Designing a minibinder against a DUF6879 domain-containing protein

A tryptophan sits on a strand of our target, and an aspartate on a binder loop reaches over to form a hydrogen bond with it. The target is a DUF6879 domain-containing protein from Actinomycetes, and its partner is a minibinder of 68 residues. Every structure here, and every verdict on whether binding rises, falls or holds, comes from computation rather than measurement.

The target sequence: MGTPLTNEKFEDLLAAATSSAVHLELRDAYMADASFVAWLETGDVSTDANDEWWISTVGKAVSRGVDVRRARIVSEPLSDYTRWLWECTDSVNLTAGEQVRWLPRHRSAGLLTPPSDFWVFDSAVLVWNHFAGDGEWAGNEVTRDKSLVAQCSTAFAAVWQRAIDHGEYRPS

The starting binder: EINPKALKITKKDGPMDHPTKYHFLDKDGKQQALLSVMHKGATLAIKDKDGKYRKQILTESEAKDLTQ

Computed backbone of the complex, before any changes:
Amino acid sequence: MGTPLTNEKFEDLLAAATSSAVHLELRDAYMADASFVAWLETGDVSTDANDEWWISTVGKAVSRGVDVRRARIVSEPLSDYTRWLWECTDSVNLTAGEQVRWLPRHRSAGLLTPPSDFWVFDSAVLVWNHFAGDGEWAGNEVTRDKSLVAQCSTAFAAVWQRAIDHGEYRPS
Amino acid sequence: EINPKALKITKKDGPMDHPTKYHFLDKDGKQQALLSVMHKGATLAIKDKDGKYRKQILTESEAKDLTQ
Repeated sequence: MGTPLTNEKFEDLLAAATSSAVHLELRDAYMADASFVAWLETGDVSTDANDEWWISTVGKAVSRGVDVRRARIVSEPLSDYTRWLWECTDSVNLTAGEQVRWLPRHRSAGLLTPPSDFWVFDSAVLVWNHFAGDGEWAGNEVTRDKSLVAQCSTAFAAVWQRAIDHGEYRPS
Repeated sequence: EINPKALKITKKDGPMDHPTKYHFLDKDGKQQALLSVMHKGATLAIKDKDGKYRKQILTESEAKDLTQ
């Protein structure tokens, strides 16, 4: 896996979206990032050019009325990586116009989720994001299979219903 | 004083919504710098002489100079 299975780009899928874009994140750590390793030394949460791109790109979709939501299932106490994400959420994701919720993994009993992180656009397009055991990106896959889209949309909704709004989440 | 151009570079691609990373390794395979590149922006984390990472924002041209 290490190569995208399709030429569709995130920005094109988001630009085509008309109603919703939902993202489920399942890991306690992802790829190493220059801002993350600097944060480990200094606690610096200042935005960078990638954050500015994200805010602009997602902000355009939100301005068109697209409902952008992110649910993060995390283990507590938070890893350094997810604590860094939590500290950056106001200045990046909320500023972009995303709604963000957090679900501690120990509170997720009885929920069934797919094994990989994903986006679903307009309840119609499913994008899998695959990661290796060490957190390195291992590729993505785009599908419009109605059964898979429906299952992932249902899983996201169940997580979302139980998850804690970012403004109310106080991680241990 | 670390010179990134004297280091071994390994590239790691990211998903559609995350930056590409370039790891800068010394002769022992230990990371001395990490460059995150997405679109026209780049962020470099590079160890100072005390071994602590410091953050720099780079232009697209500066990032290309380090990786090409």

That opening pair is target Trp119 and binder Asp17. Nearby, binder Met38 and His39 rest against target Trp53, while the binder's strands lie across a target helix carrying Ala34 and Val37. Each trial makes one or more swaps in the running best, which at first is the starting binder.

1. We begin with Asp17→Ile/Tyr53→Lys, a large predicted loss. Binder Asp17 lies against target Phe10 and Trp54 besides bonding to Trp119, and binder Tyr53, on strand 5, covers target Val37. The variant cannot be placed reliably on the target. Losing either the polar loop residue or the aromatic cover could be responsible.

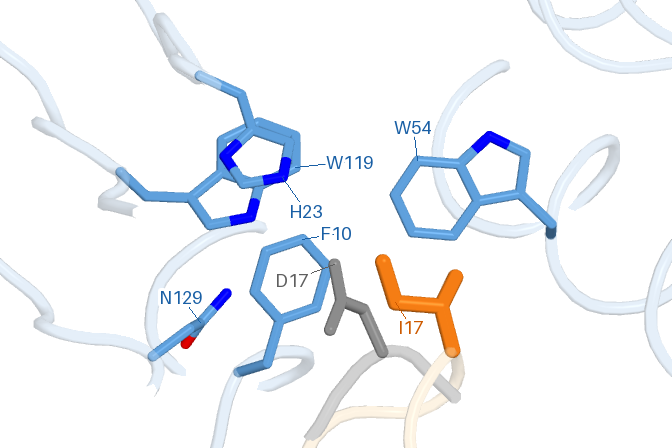
Asp17→Ile, with the old side chain in gray, the new one in orange, and target residues including Phe10, Trp54 and Trp119 in blue. Each close-up shows one of several predicted models, with close polar atoms joined by dashes; the text follows the consensus of the predictions, so the two can differ.

2. Gly14→Ile/Lys21→Gln leaves predicted binding about the same. The new loop isoleucine reaches target Met31 and Trp137. On strand 2, glutamine trades the lysine's packing and its salt bridge to target Glu136 for a hydrogen bond to the backbone of target Ala32. Binder Asp17 also loses its bond to target Trp119, so gains and losses may cancel.

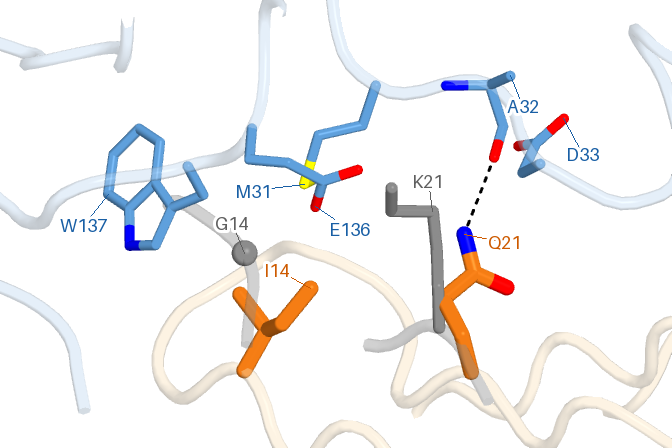
Gly14→Ile/Lys21→Gln beside target Met31, Ala32, Glu136 and Trp137.

3. Gly14→Glu makes no real difference to predicted binding. Where glycine only grazes target Trp137, glutamate puts a negative charge near target Glu136, and binder Asp17 again loses its bond to target Trp119. Both changes appear tolerable, perhaps helped by new contact between binder His18 and target Trp137.

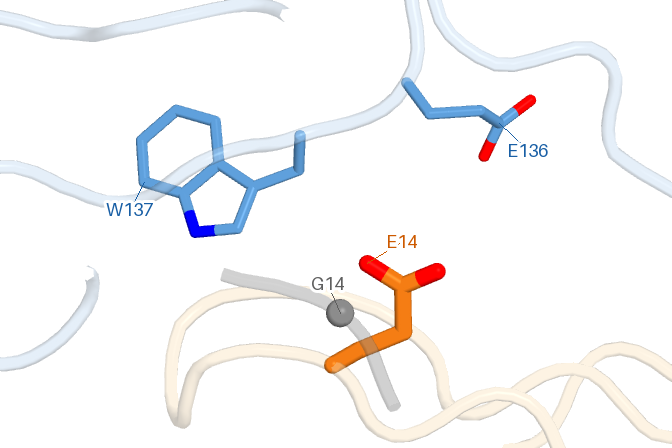
Gly14→Glu near target Glu136 and Trp137, with the old binder laid onto the new pose.

4. Asp17→Val/Ala45→Leu is predicted to destabilize the complex severely. No dependable pose emerges, so we can only reason from the old contacts. Valine cannot reproduce the aspartate's polar interactions, and leucine may be too large where binder Ala45, on strand 4, meets target Ala34.

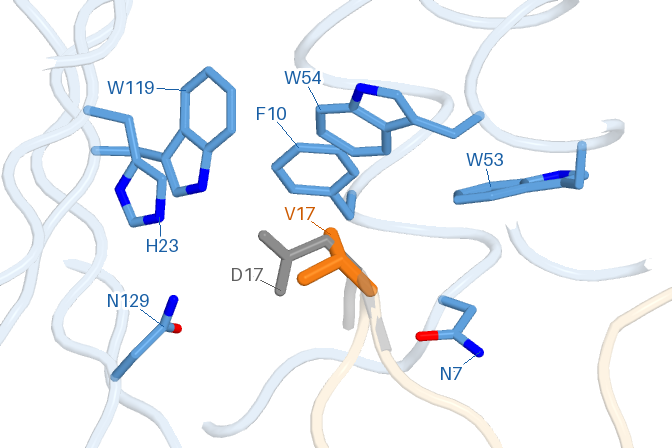
Asp17→Val among target Phe10, His23, Trp54, Trp119 and Asn129.

5. With Asp13→Leu/Lys52→Gly we get a poorer predicted binder. The loop leucine settles against target Trp137, which the aspartate hardly reaches, but glycine gives up most of the lysine's contact with target Glu41. Glycine may also loosen strand 5, though this trial cannot separate the swaps.

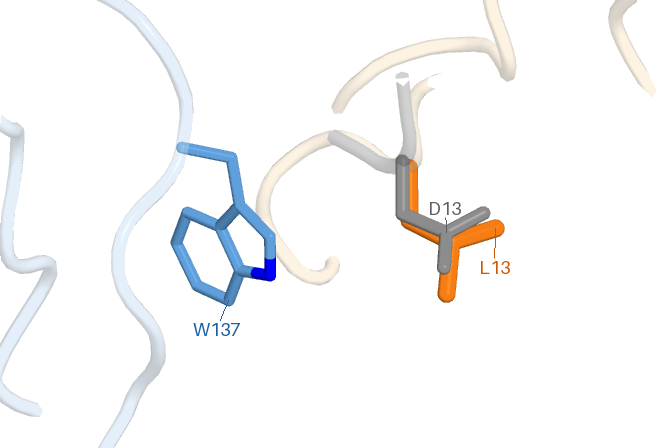
Asp13→Leu next to target Trp137.

6. His18→Val is predicted to preserve binding. Valine keeps this loop position's contact with target Met31 and adds Trp137, while the bond from binder Asp17 to target Trp119 disappears. The histidine ring itself seems dispensable.

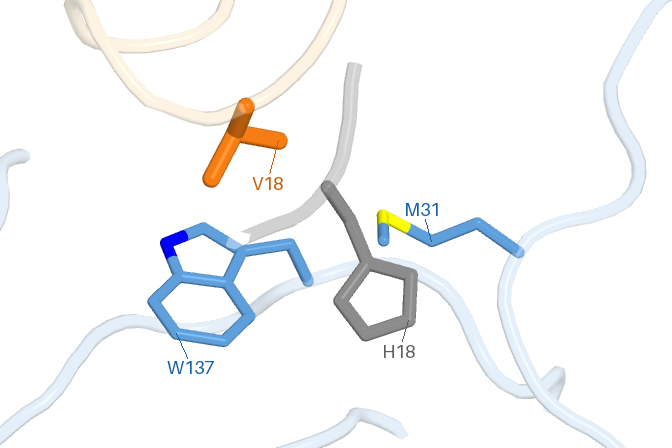
His18→Val with target Met31 and Trp137.

7. Next comes Lys21→Tyr/Leu34→Pro, which is predicted to impair binding greatly. Binder Leu34, on strand 3, normally nestles among target Ala32, Asp33, Ala34 and Val37, and binder Lys21 pairs with target Glu136. The variant has no trustworthy pose. Proline tends to disrupt strands and tyrosine cannot keep the salt bridge, so either could contribute.

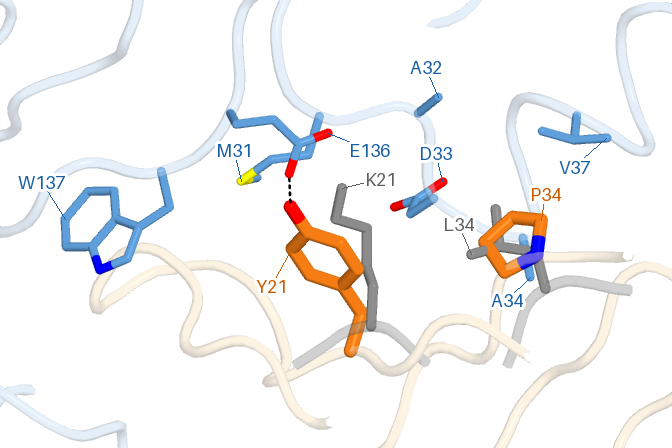
Lys21→Tyr/Leu34→Pro with target Met31, Ala34, Val37 and Glu136.

8. His18→Asn brings a predicted gain and becomes the running best. Both side chains lie against target Met31, so the contacts do not explain the difference. A smaller polar group may simply fit this loop more comfortably.

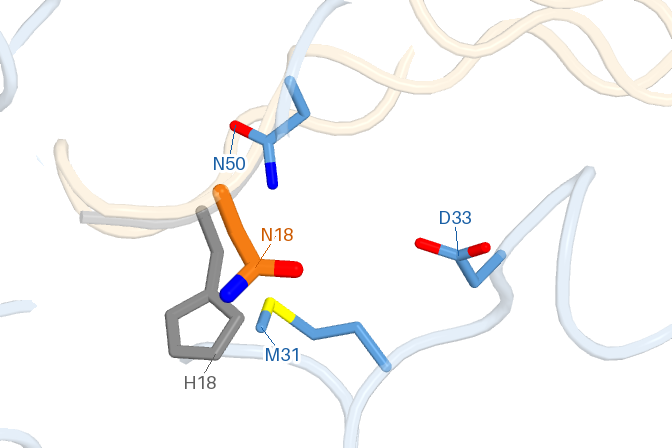
His18→Asn with target Met31, Asp33 and Asn50.

9. Pro15→Gly/Gly41→Ala is predicted to improve binding, and both loop swaps carry forward. Glycine gives up the proline's packing against target Met31 and Trp137, while alanine adds a methyl group against target Ala49 and Asn50. Binder Met16 now reaches target Val127, and binder Asn18 reaches target Phe131. A more flexible loop may let them settle in, but neither swap can claim the credit alone.

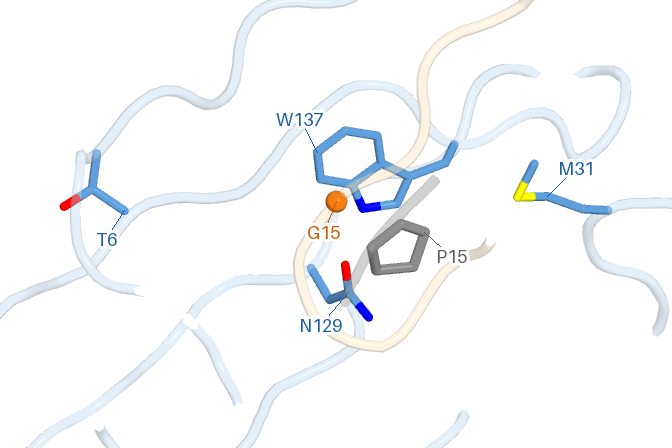
Pro15→Gly near target Met31, Asn129 and Trp137.

10. After His39→Gly, predicted binding is essentially unchanged. This loop position lets go of target Trp53, and binder Lys55 loses a hydrogen bond to target Ser46. New packing, of binder Asp17 against target Trp119 and binder Pro19 against target Met31, may compensate. The running best keeps its histidine.

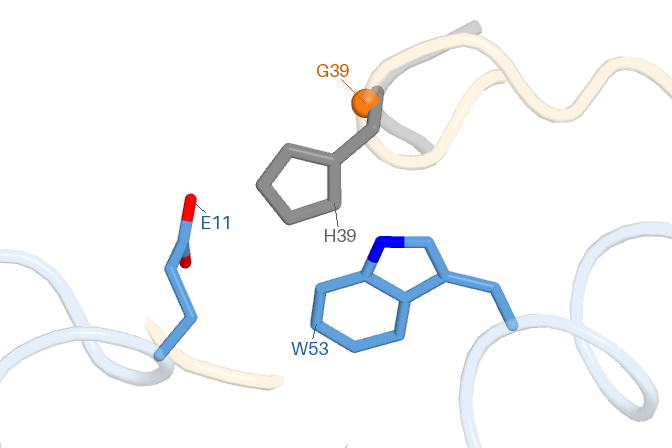
His39→Gly beside target Glu11 and Trp53.

11. Asn18→Trp gives a poorer predicted binder. In the running best, binder Asn18 now touches target Met31, Phe131 and Trp137 and forms a hydrogen bond with target Asn129. Tryptophan keeps the packing but loses the bond, which suggests that a compact polar group serves better here than extra bulk.

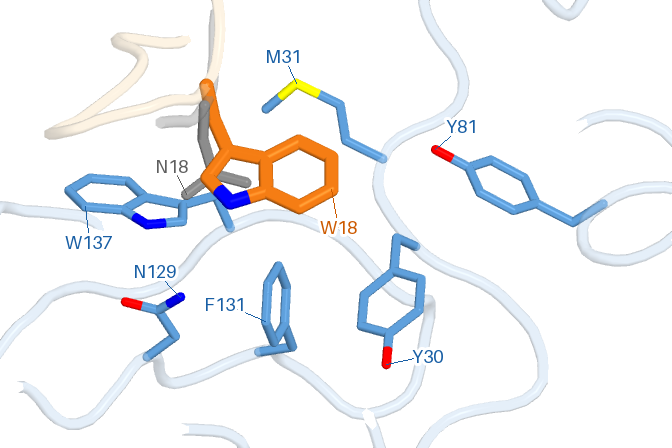
Asn18→Trp among target Met31, Asn129, Phe131 and Trp137.

12. Asp13→Thr is a predicted loss. The aspartate only brushes target Gly2 and Trp137, and threonine makes no lasting contact. Further along the loop, binder Met16 leaves target Phe10 and Val127. That shift may outweigh the new interactions, which include a salt bridge from binder Lys12 to target Glu136.

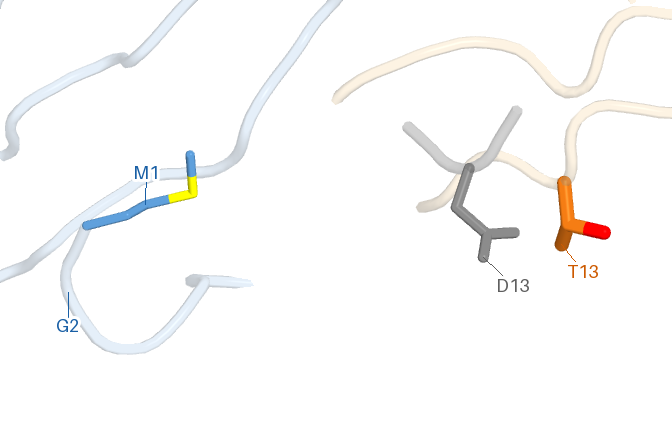
Asp13→Thr with target Met1 and Gly2.

13. At the same position, Asp13→Ile is predicted to destabilize the complex. Isoleucine scarcely meets target Trp137, and binder Lys52 loses contact with target Glu41. The local contacts explain little. Perhaps aspartate supports the loop's shape or suits its exposure to water.

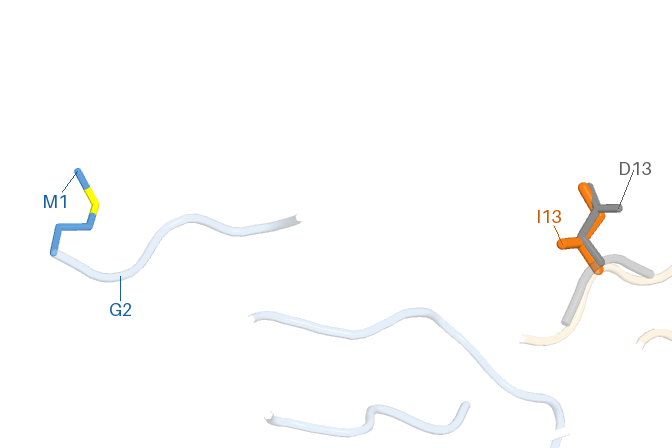
Asp13→Ile with target Met1 and Gly2.

14. Gly14→Ala/Met16→Ser produces a large predicted loss. Binder position 14 stays at the fringe of target Trp137. Binder Met16, however, fits against target Phe10, Val127 and Asn140, whereas serine merely skims Lys9. Losing that largely hydrophobic contact is the likelier cause, although the alanine could also restrict the loop.

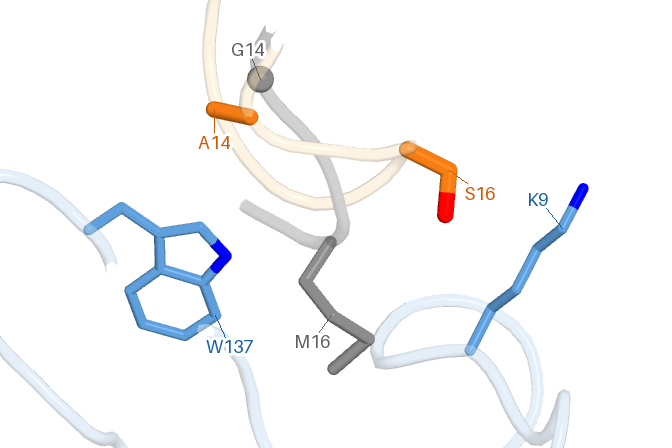
Gly14→Ala/Met16→Ser near target Lys9 and Trp137, with the old binder laid onto the new pose.

15. Leu34→Ser/Lys52→Asn makes a far poorer predicted binder. Leucine spans target Asp33, Ala34 and Val37, and serine retains only Ala34. Asparagine, meanwhile, drops the lysine's contact with target Glu41. Both swaps thin the contact between the binder's strands and the target helix, plausibly accounting for the result together.

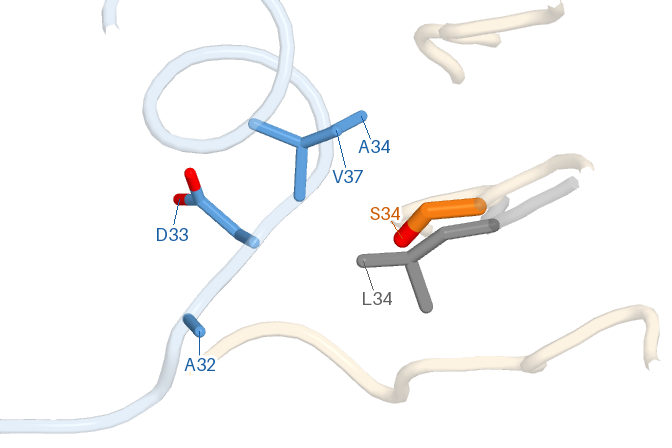
Leu34→Ser with target Ala32, Asp33, Ala34 and Val37.

16. Ile57→Val is predicted to leave binding much as it is. Isoleucine, on strand 5, leans on target Asp48, and the shorter valine only just reaches Asp48 and Ala49. This contact between a hydrocarbon and a charged residue seems to contribute little. The swap is not kept.

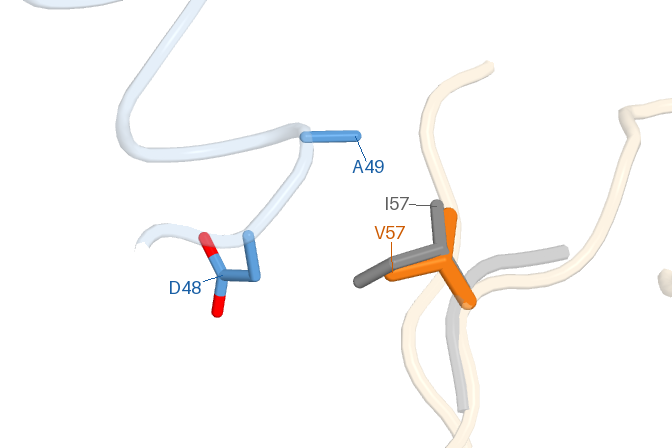
Ile57→Val beside target Asp48 and Ala49.

17. Lys21→Arg/Val37→Gln is predicted to stabilize the complex, and the pair joins the running best. Arginine keeps the contact with target Met31 and the salt bridge to Glu136, though not the bond to the backbone of Ala32. Binder position 37, on strand 3, hardly touches target Asn50 before or after. The benefit may be indirect, since binder Met16, Asp17 and Pro19 gain packing against target Leu13, Trp119 and Met31, respectively.

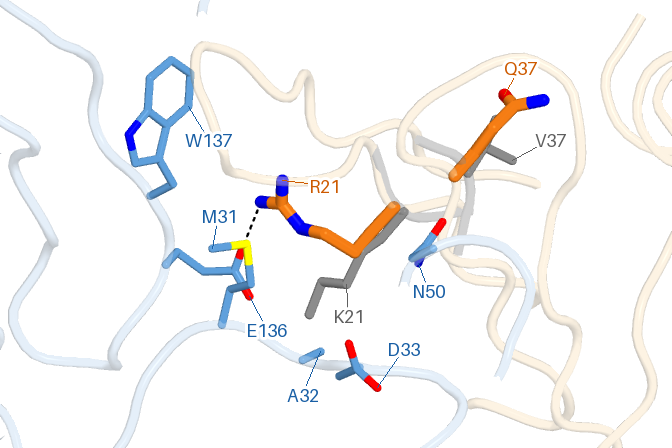
Lys21→Arg/Val37→Gln with target Met31, Ala32, Asn50 and Glu136.

18. Asp13→Ile/Ala45→Ile is predicted to impair binding severely. Binder position 13 remains peripheral. Binder Ile45 touches target Val37 as well as Ala34, but binder Thr43 and Leu34 lose their contacts with target Ala34 and Ala32, respectively. Asp13→Ile alone costs less in an earlier running best, so crowding at position 45 may add to the damage.

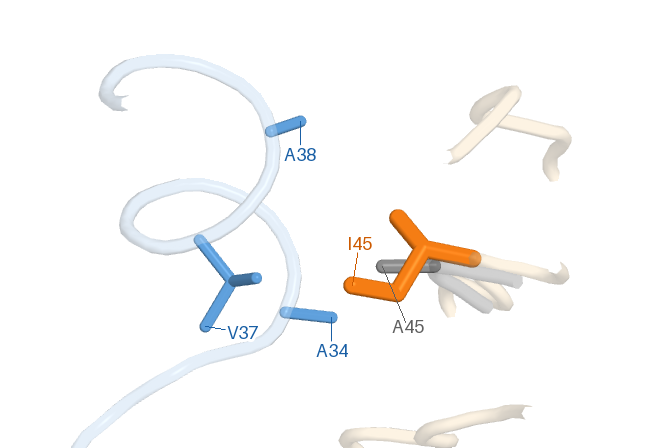
Ala45→Ile facing target Ala34, Val37 and Ala38.

19. Lys11→Arg yields neither a predicted gain nor a loss. Neither side chain holds a contact with the target from this spot on strand 1, and the charge is conserved. Binder Ala41 and Ile57 pick up contact with target Ala49 to no evident effect, and the lysine stays.

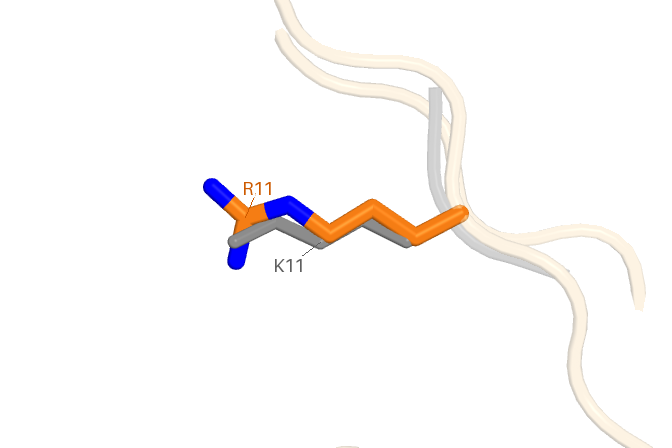
Lys11→Arg, with no target residue close enough to be drawn.

The overall best is therefore the design from trial 17, carrying Pro15→Gly/His18→Asn/Lys21→Arg/Val37→Gln/Gly41→Ala. It is a far better predicted binder than the start, and its interface is modelled with confidence.

The final binder: EINPKALKITKKDGGMDNPTRYHFLDKDGKQQALLSQMHKAATLAIKDKDGKYRKQILTESEAKDLTQ

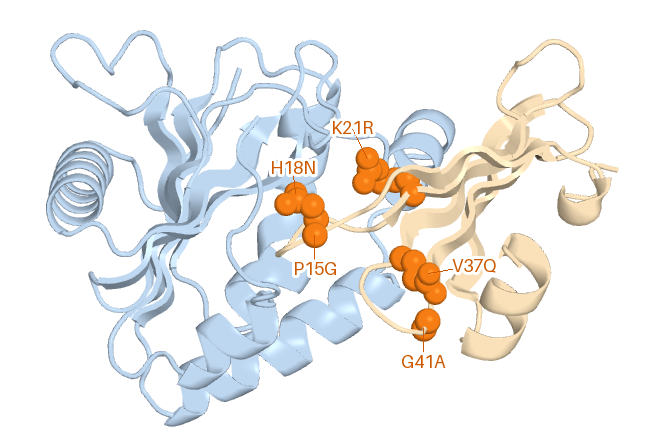
The whole final complex, with the target in pale blue, the binder in pale orange, and side chains that differ from the start as orange spheres.

So what does this target want? The predictions favor a binder loop that combines hydrophobic packing with small polar groups. Binder Met16 supplies a long nonpolar side chain for target Phe10, Leu13 and Val127. Binder Asp17 forms hydrogen bonds with target Trp119 and Asn129, although the Trp119 bond alone appears dispensable. Binder Asn18 also bonds to target Asn129 and is favored over histidine, valine and tryptophan. Beside the loop, binder Arg21 offers a positive charge to target Glu136.

Along the target helix, the favored design has a substantial hydrophobic residue at binder position 34, a small one at 45, and Lys52 and Tyr53 facing target Glu41 and Val37. Binder Ser36, Met38, Thr43 and Lys55 add hydrogen bonds, but no trial tests them. Binder Gly15 with Ala41, and Arg21 with Gln37, are supported only as pairs, while positions 11, 39 and 57 tolerate the swaps tried.

The predictions argue against threonine or isoleucine in place of binder Asp13, despite its slight contact, and against tryptophan at 18. With less certainty, because the swaps come in pairs, they also disfavor hydrophobic residues at binder position 17, serine at 16, serine or proline at 34, shorter side chains at 52, and bulk at 45.